The starting design was a 123-residue nanobody against UMP-CMP kinase, modelled with all three CDRs on a mostly helical surface. Every structure and binding effect described here was computed, and none was measured.

Target sequence: MKPVVVFVLGGPGAGKGTQCARIVEKYGYTHLSAGDLLRDERKRPGSQYGELIENYIKEGEIVPVEITISLLKRAMDQTMAANSQKNKFLIDGFPRNEDNLQGWNKTMDGKADVSFVLFFDCDNEICIGRCLERGKSSGRSDDNRESLEKRIHTYLQSTRPIIDLYERMGKVRRVDASKSVDEVFEKVVQIFDKEG

Starting nanobody: QVQLVESGGGLAQAGGSLRLSCAASGRLSHILLMAWFRQPPGKEREFVAAGVTRGSFTYYADSVKGRFTISRDNAKNTVYLQMNSLKPEDTAVYYCAAAYLFDPDNEEEYDYWGQGTQVTVSS

Predicted starting complex, target first:
Amino acid sequence: MKPVVVFVLGGPGAGKGTQCARIVEKYGYTHLSAGDLLRDERKRPGSQYGELIENYIKEGEIVPVEITISLLKRAMDQTMAANSQKNKFLIDGFPRNEDNLQGWNKTMDGKADVSFVLFFDCDNEICIGRCLERGKSSGRSDDNRESLEKRIHTYLQSTRPIIDLYERMGKVRRVDASKSVDEVFEKVVQIFDKEG
Amino acid sequence: QVQLVESGGGLAQAGGSLRLSCAASGRLSHILLMAWFRQPPGKEREFVAAGVTRGSFTYYADSVKGRFTISRDNAKNTVYLQMNSLKPEDTAVYYCAAAYLFDPDNEEEYDYWGQGTQVTVSS
């Protein structure tokens, strides 16, 4: 049985984490965060992947996207090995750009089924406001408004080719993430009841 | 659409050296990992060494550490295995393999394989 994947796209402040948690609870998906997988692997003692990642960082090299894809595949394989019926995944934080998508397509062809892209489309001012508010609560924000604006614009620009490709295939589902958490989830439920 | 061709095998005496080559051709984009495996007589194929195609990371089986060195010539798309201090236990068919993903000692994760080259180490 192949993994069935939903790519979850949305910039900082779009509320992806909150919505993913609700999807997991209601529909039994497994949520995989690419960023968390990379960070956790770097901390894991004796990990070959961790050693590989640290070697790139020490040498000032860009970490190849195939390493991120390897970690995602390993996580999906481990989940399905434990329970073969848990083959539905929400992938968050990947792909981030066209090069990521090209790497996924080349390496995962025939190994996973990308069902659709779930795109949380959020007004920039609302996203910025959400990020600044969370930074106050966490006590760990180096981000200011200007930094956040740049990150959001960079995110949207880099993901445009991904959205364009999957729109041509009829595989993008947009959700207006500017609305309240409950309103956004109502739209998510409509999508997943039909597609999930 | 990746082809791998090994060369450099042959007969060596214990304590001697051999250098294997693996020339890669075809669509090499996104190949992350090139590796050597070997199949000793009457045994299952086993991992020997791997290296990334971008960067300097290498990984070796414990049985060959310090004796074998994997290297790569990016201009020629060729991977080498320098085998020093050879032992009779190194007698095997040596296979070159390539993978898109990083799982260096798991042969099932390698997408392309060469036909192999025989290495025989006599006492």

Residues are numbered sequentially along each chain, not by an antibody scheme. In CDR1, H30 hydrogen-bonded to target E66, and L32 lay against target P64 and E66. In CDR2, R54 formed a salt bridge with that same glutamate, while S56 and Y59 hydrogen-bonded to target E59 and Q48. CDR3 laid Y100, L101 and F102 across the helices, and its E109 and D111 paired with target K73 and K111.

## Variant 1: Y100P and L101K

Mutating CDR3 with Y100P and L101K gave a far poorer predicted binder than the start. Y100 had rested on target K106 and T107, and L101 on target I69, S70, K73 and T107. The variant could not be placed reliably. Proline may have distorted the loop, or the new lysine may have been repelled by target K73.

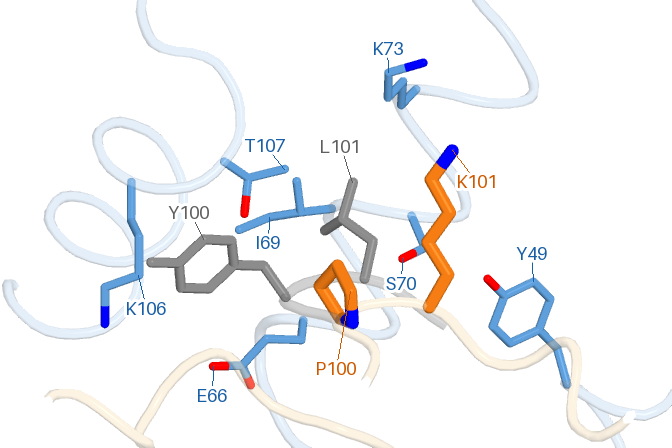
L101K and Y100P near target I69, S70, K73, K106 and T107, with old side chains gray, new ones orange and target residues blue. Here and below, any dashes link polar atoms that lie close in one sampled model; some don't hold up in repeat predictions, and the text doesn't count them.

## Variant 2: R54M and D111P

With R54M in CDR2 and D111P in CDR3, the design ranked lower. Both mutations removed a charge that had formed a salt bridge, to target E66 and K111 respectively. No dependable pose emerged, and either loss could have mattered.

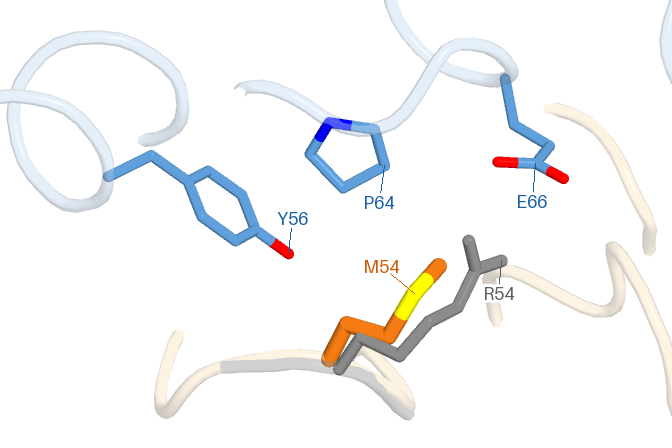
R54M beside target Y56, P64 and E66.

## Variant 3: P104Y

The CDR3 mutation P104Y came out far behind in the prediction. The proline had only grazed target Q48 and the variant's pose was uncertain, so contacts explain little. Proline's rigid ring may have helped shape the loop.

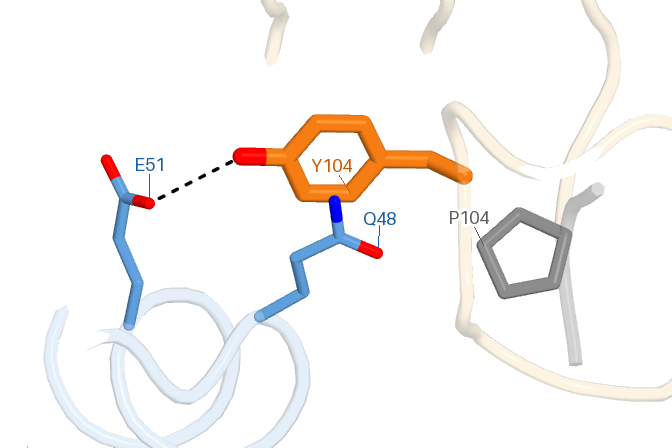
P104Y near target Q48 and E51.

## Variant 4: F57H

F57H in CDR2 left the ranking about level. Phenylalanine had lain against target E51 and L52, whereas histidine met L52 and N55. Binder V52 gained contact with target L52, and binder S56 lost its hydrogen bond to target E59. The position apparently tolerated a more polar ring, but the start remained the running best.

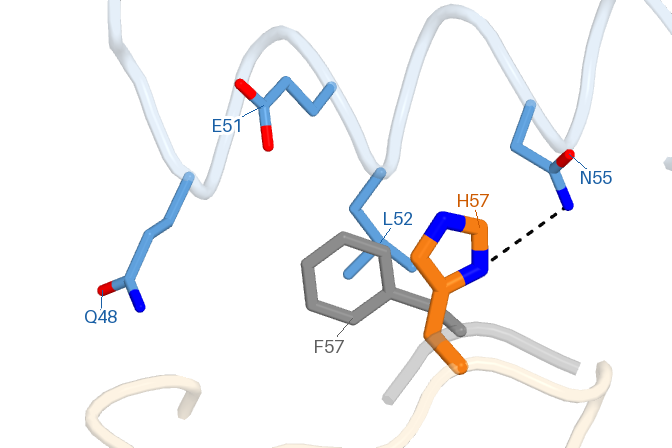
F57H among target Q48, E51, L52 and N55.

## Variant 5: Y100F and F102I

For Y100F with F102I, both in CDR3, the predicted effect was strongly negative, and no trustworthy pose resulted. F102 had nestled against target Q48, Y49 and L52, with its backbone hydrogen-bonded to target Y49 and S70. A branched isoleucine may fit there less well than a flat ring, though the hydroxyl at position 100 was lost too.

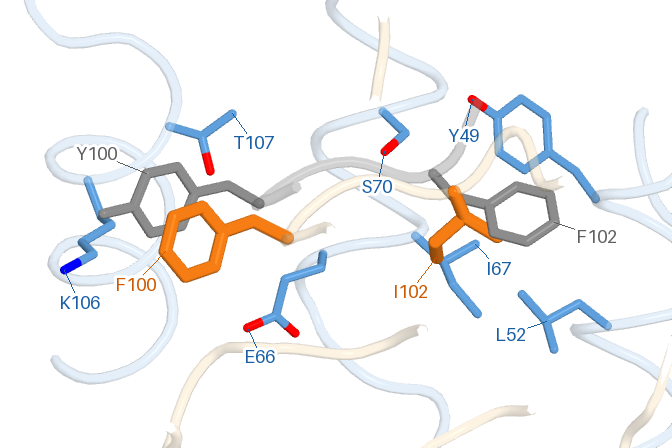
F102I and Y100F with target Y49, L52, S70, K106 and T107.

## Variant 6: R54L and F102P

Combining R54L in CDR2 with F102P in CDR3 ranked far lower. Leucine could not keep the salt bridge to target E66, and proline lacks both an aromatic ring and a backbone NH to donate a hydrogen bond. With the binding mode unresolved, either remained a plausible cause.

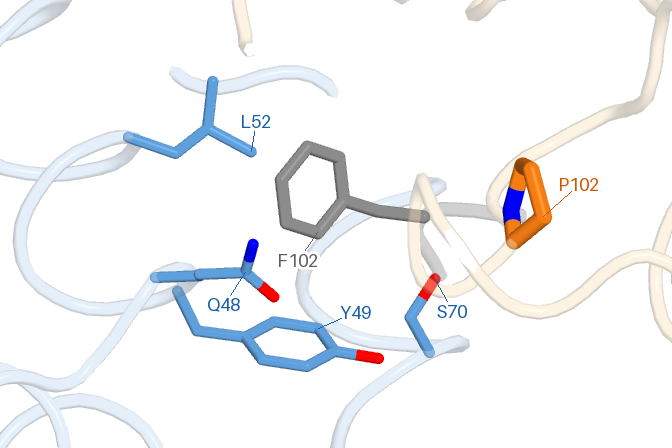
F102P, laid onto the earlier pose, near target Q48, Y49, L52 and S70.

## Variant 7: L101N and F102V

L101N and F102V made a much poorer predicted binder, with no reliable placement. These CDR3 neighbors had together covered target Y49, L52, I69 and nearby residues. A polar asparagine and a short valine probably offered that patch too little nonpolar surface.

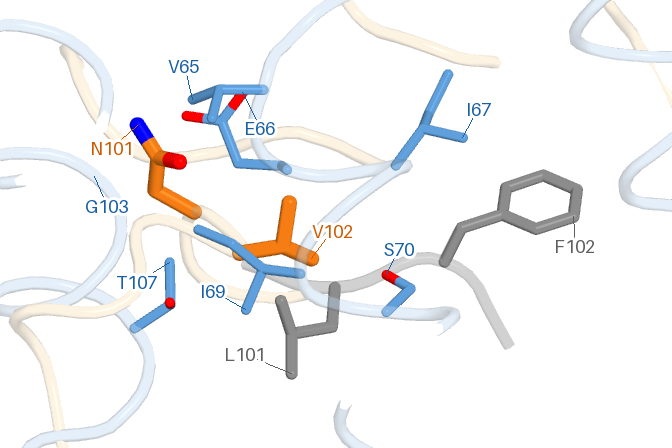
F102V and L101N, laid onto the earlier pose, near target I67, I69, S70 and T107.

## Variant 8: V52F

V52F in CDR2 had a large negative predicted effect. The valine had been just within reach of target L52 and Y56. The variant's pose was uncertain, but a phenyl ring may have been too bulky for that space or disturbed the loop.

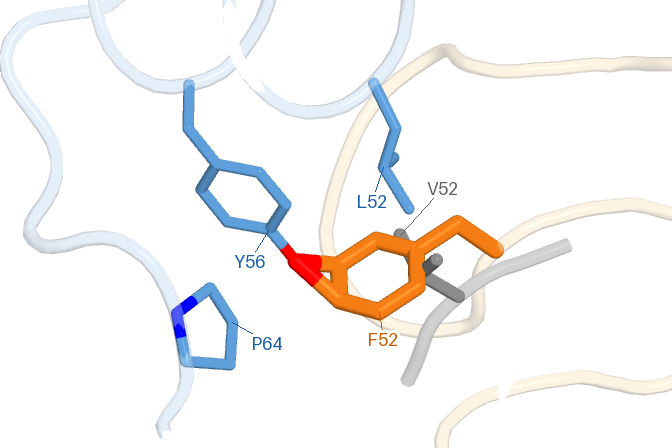
V52F facing target L52, Y56 and P64.

## Variant 9: R54F and Y59S

The CDR2 pair R54F and Y59S came out far behind, without a credible pose. Phenylalanine could not pair with the charge of target E66, and serine was probably too short to replace the tyrosine's packing and hydrogen bond at target Q48.

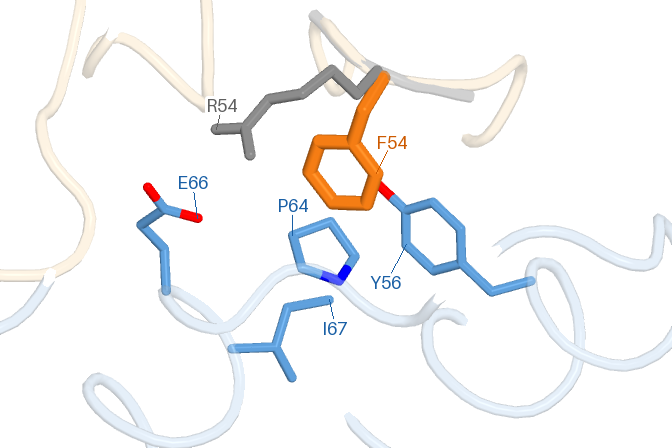
R54F, laid onto the earlier pose, near target Y56, P64, E66 and I67.

## Variant 10: R27Y and F102E

R27Y in CDR1 with F102E in CDR3 ranked much lower, and its placement was unresolved. R27 had only brushed target K106. The likelier cause was the glutamate, which brought a charge where a ring had met target Y49 and L52, but it was not tested alone.

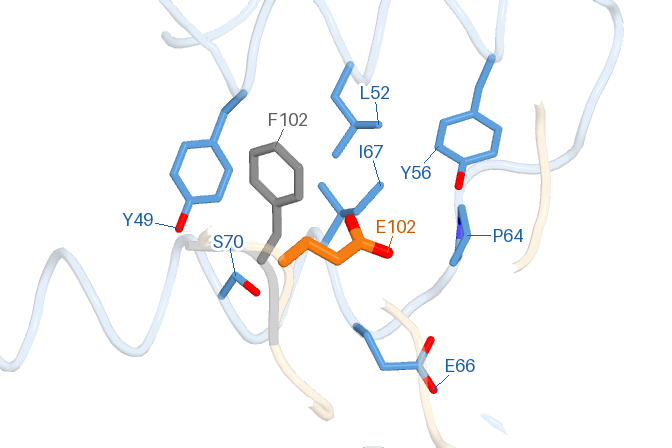
F102E, laid onto the earlier pose, near target Y49, L52, Y56 and S70.

## Variant 11: F102K and E109K

Two CDR3 lysines, F102K and E109K, produced a far poorer predicted binder with no settled pose. The first removed the aromatic ring. The second reversed a charge that had paired with target K73, and any relief from E109's proximity to the like-charged target D77 was evidently insufficient.

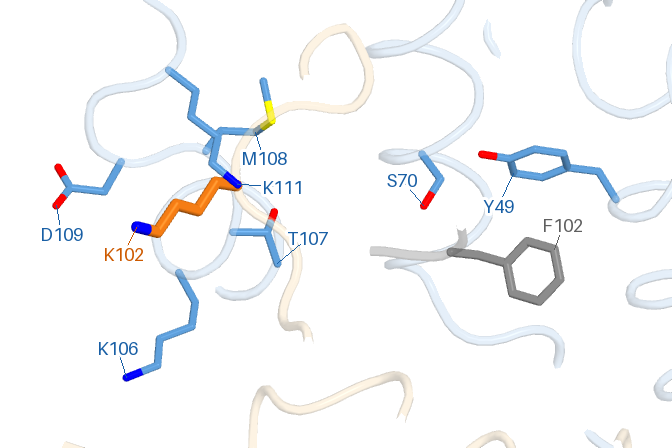
F102K, laid onto the earlier pose, with target Y49, S70, K106, T107 and M108.

## Variant 12: H30Y and F57H

H30Y in CDR1 with F57H in CDR2 came out far ahead in the prediction and became the running best. H30 had contacted target E66, G103 and K106. Tyrosine kept that packing and extended it to target V65 and Q102, trading the hydrogen bond to E66 for bonds to the side chain and backbone of target D99.

H57 hydrogen-bonded to target N55, and binder V52 gained contact with target L52. Binder S56 lost its bond to target E59, and binder Y59 its packing against target Q48. Since F57H alone had been neutral, the longer reach of Y30 probably supplied most of the gain.

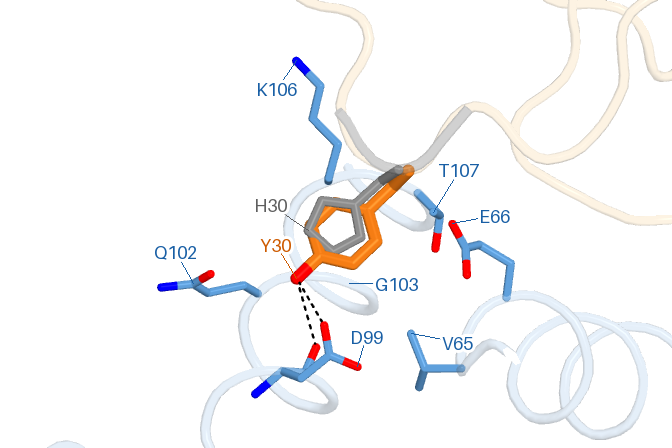
H30Y among target V65, E66, D99, Q102, G103 and K106.

## Variant 13: Y100H

Adding Y100H in CDR3 gave a better predicted binder, which was carried forward as the running best. Histidine rested on target K106 and T107 just as tyrosine had, so the contacts do not explain the improvement.

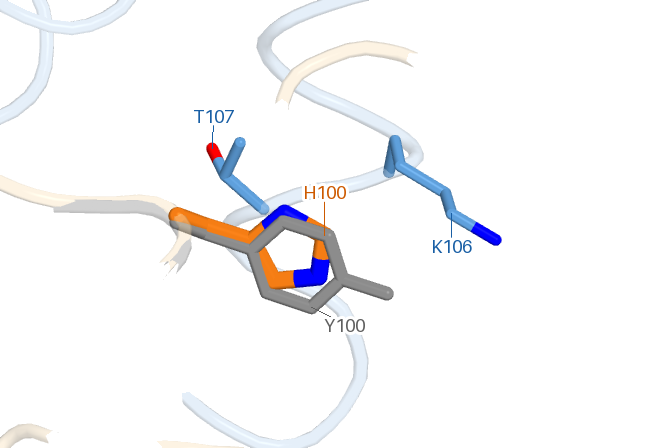
Y100H against target K106 and T107.

## Variant 14: Y30F and F102Q

Y30F in CDR1 with F102Q in CDR3 ranked far below the running best and could not be positioned reliably. Y30 had by then been hydrogen-bonding to target Q102 as well as D99, which phenylalanine's side chain cannot do. Glutamine also replaced the ring at binder position 102, so the hydroxyl's own worth remained unknown.

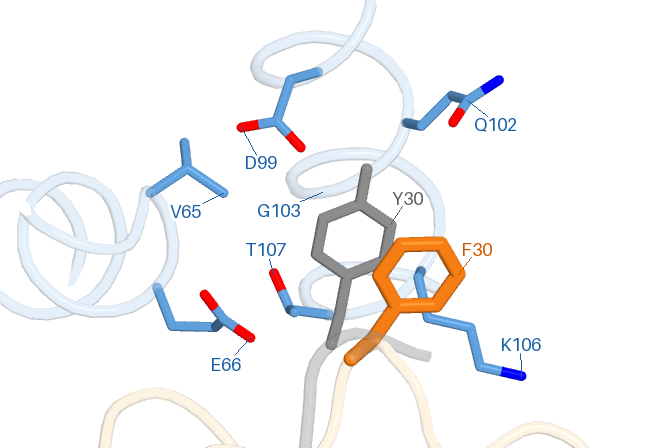
Y30F, laid onto the earlier pose, near target V65, E66, D99, Q102 and K106.

## Variant 15: R27M and H57T

The predicted effect of R27M in CDR1 with H57T in CDR2 was positive, and both were kept. R27 had sat close to the like-charged target K106, which the neutral methionine only skimmed. Threonine retained the contact with target L52 and the hydrogen bond to target N55, although it no longer packed against N55. Binder S56 regained its bond to target E59, while binder V52 lost its packing against target L52. Reduced repulsion or the restored bond could have helped, but neither mutation was isolated.

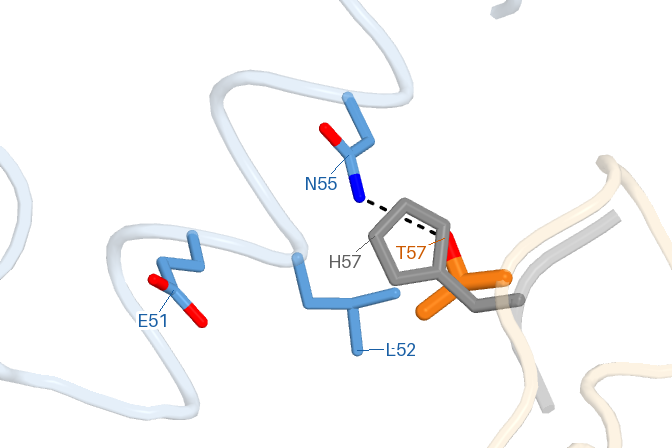
H57T beside target E51, L52 and N55.

## The resulting design

Variant 15 was the best overall, carrying R27M, H30Y, F57T and Y100H. It ranked far higher than the start, and its interface was predicted with confidence.

Final nanobody: QVQLVESGGGLAQAGGSLRLSCAASGMLSYILLMAWFRQPPGKEREFVAAGVTRGSTTYYADSVKGRFTISRDNAKNTVYLQMNSLKPEDTAVYYCAAAHLFDPDNEEEYDYWGQGTQVTVSS

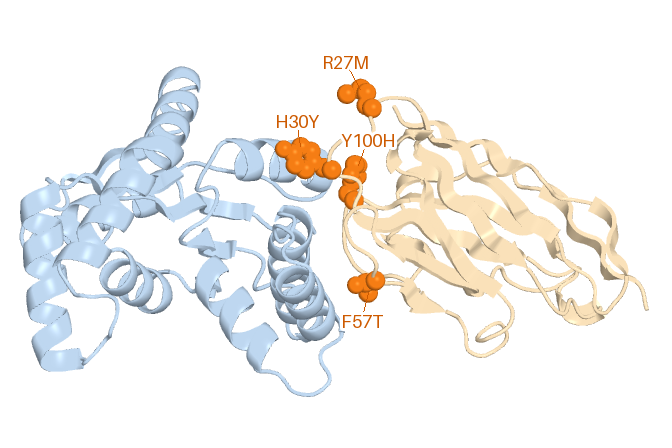
The final complex, with the target pale blue, the binder pale orange and side chains that differ from the start as orange spheres.

## What this target wants

The predictions favored a nonpolar CDR3 center, with L101 against target I69 and F102 against target Y49 and L52. Every variant that replaced either ranked far lower, although each also carried another mutation. In CDR1 they favored tyrosine at position 30, long enough to pack along target G103 and K106 and hydrogen-bond to target D99 and Q102.

Around that center, the favored designs kept binder R54, E109 and D111 opposite target E66, K73 and K111, again on evidence from paired mutations. Histidine was preferred to tyrosine at binder position 100. Position 57 accepted a small polar residue that bonded to target N55, and a neutral residue at 27 may suit the nearby target K106.

The predictions argued against putting charges or prolines in the CDR3 center and against removing the salt bridges. They also disfavored large aromatics in place of binder V52 or P104, where light contact with the target did not mean room for more.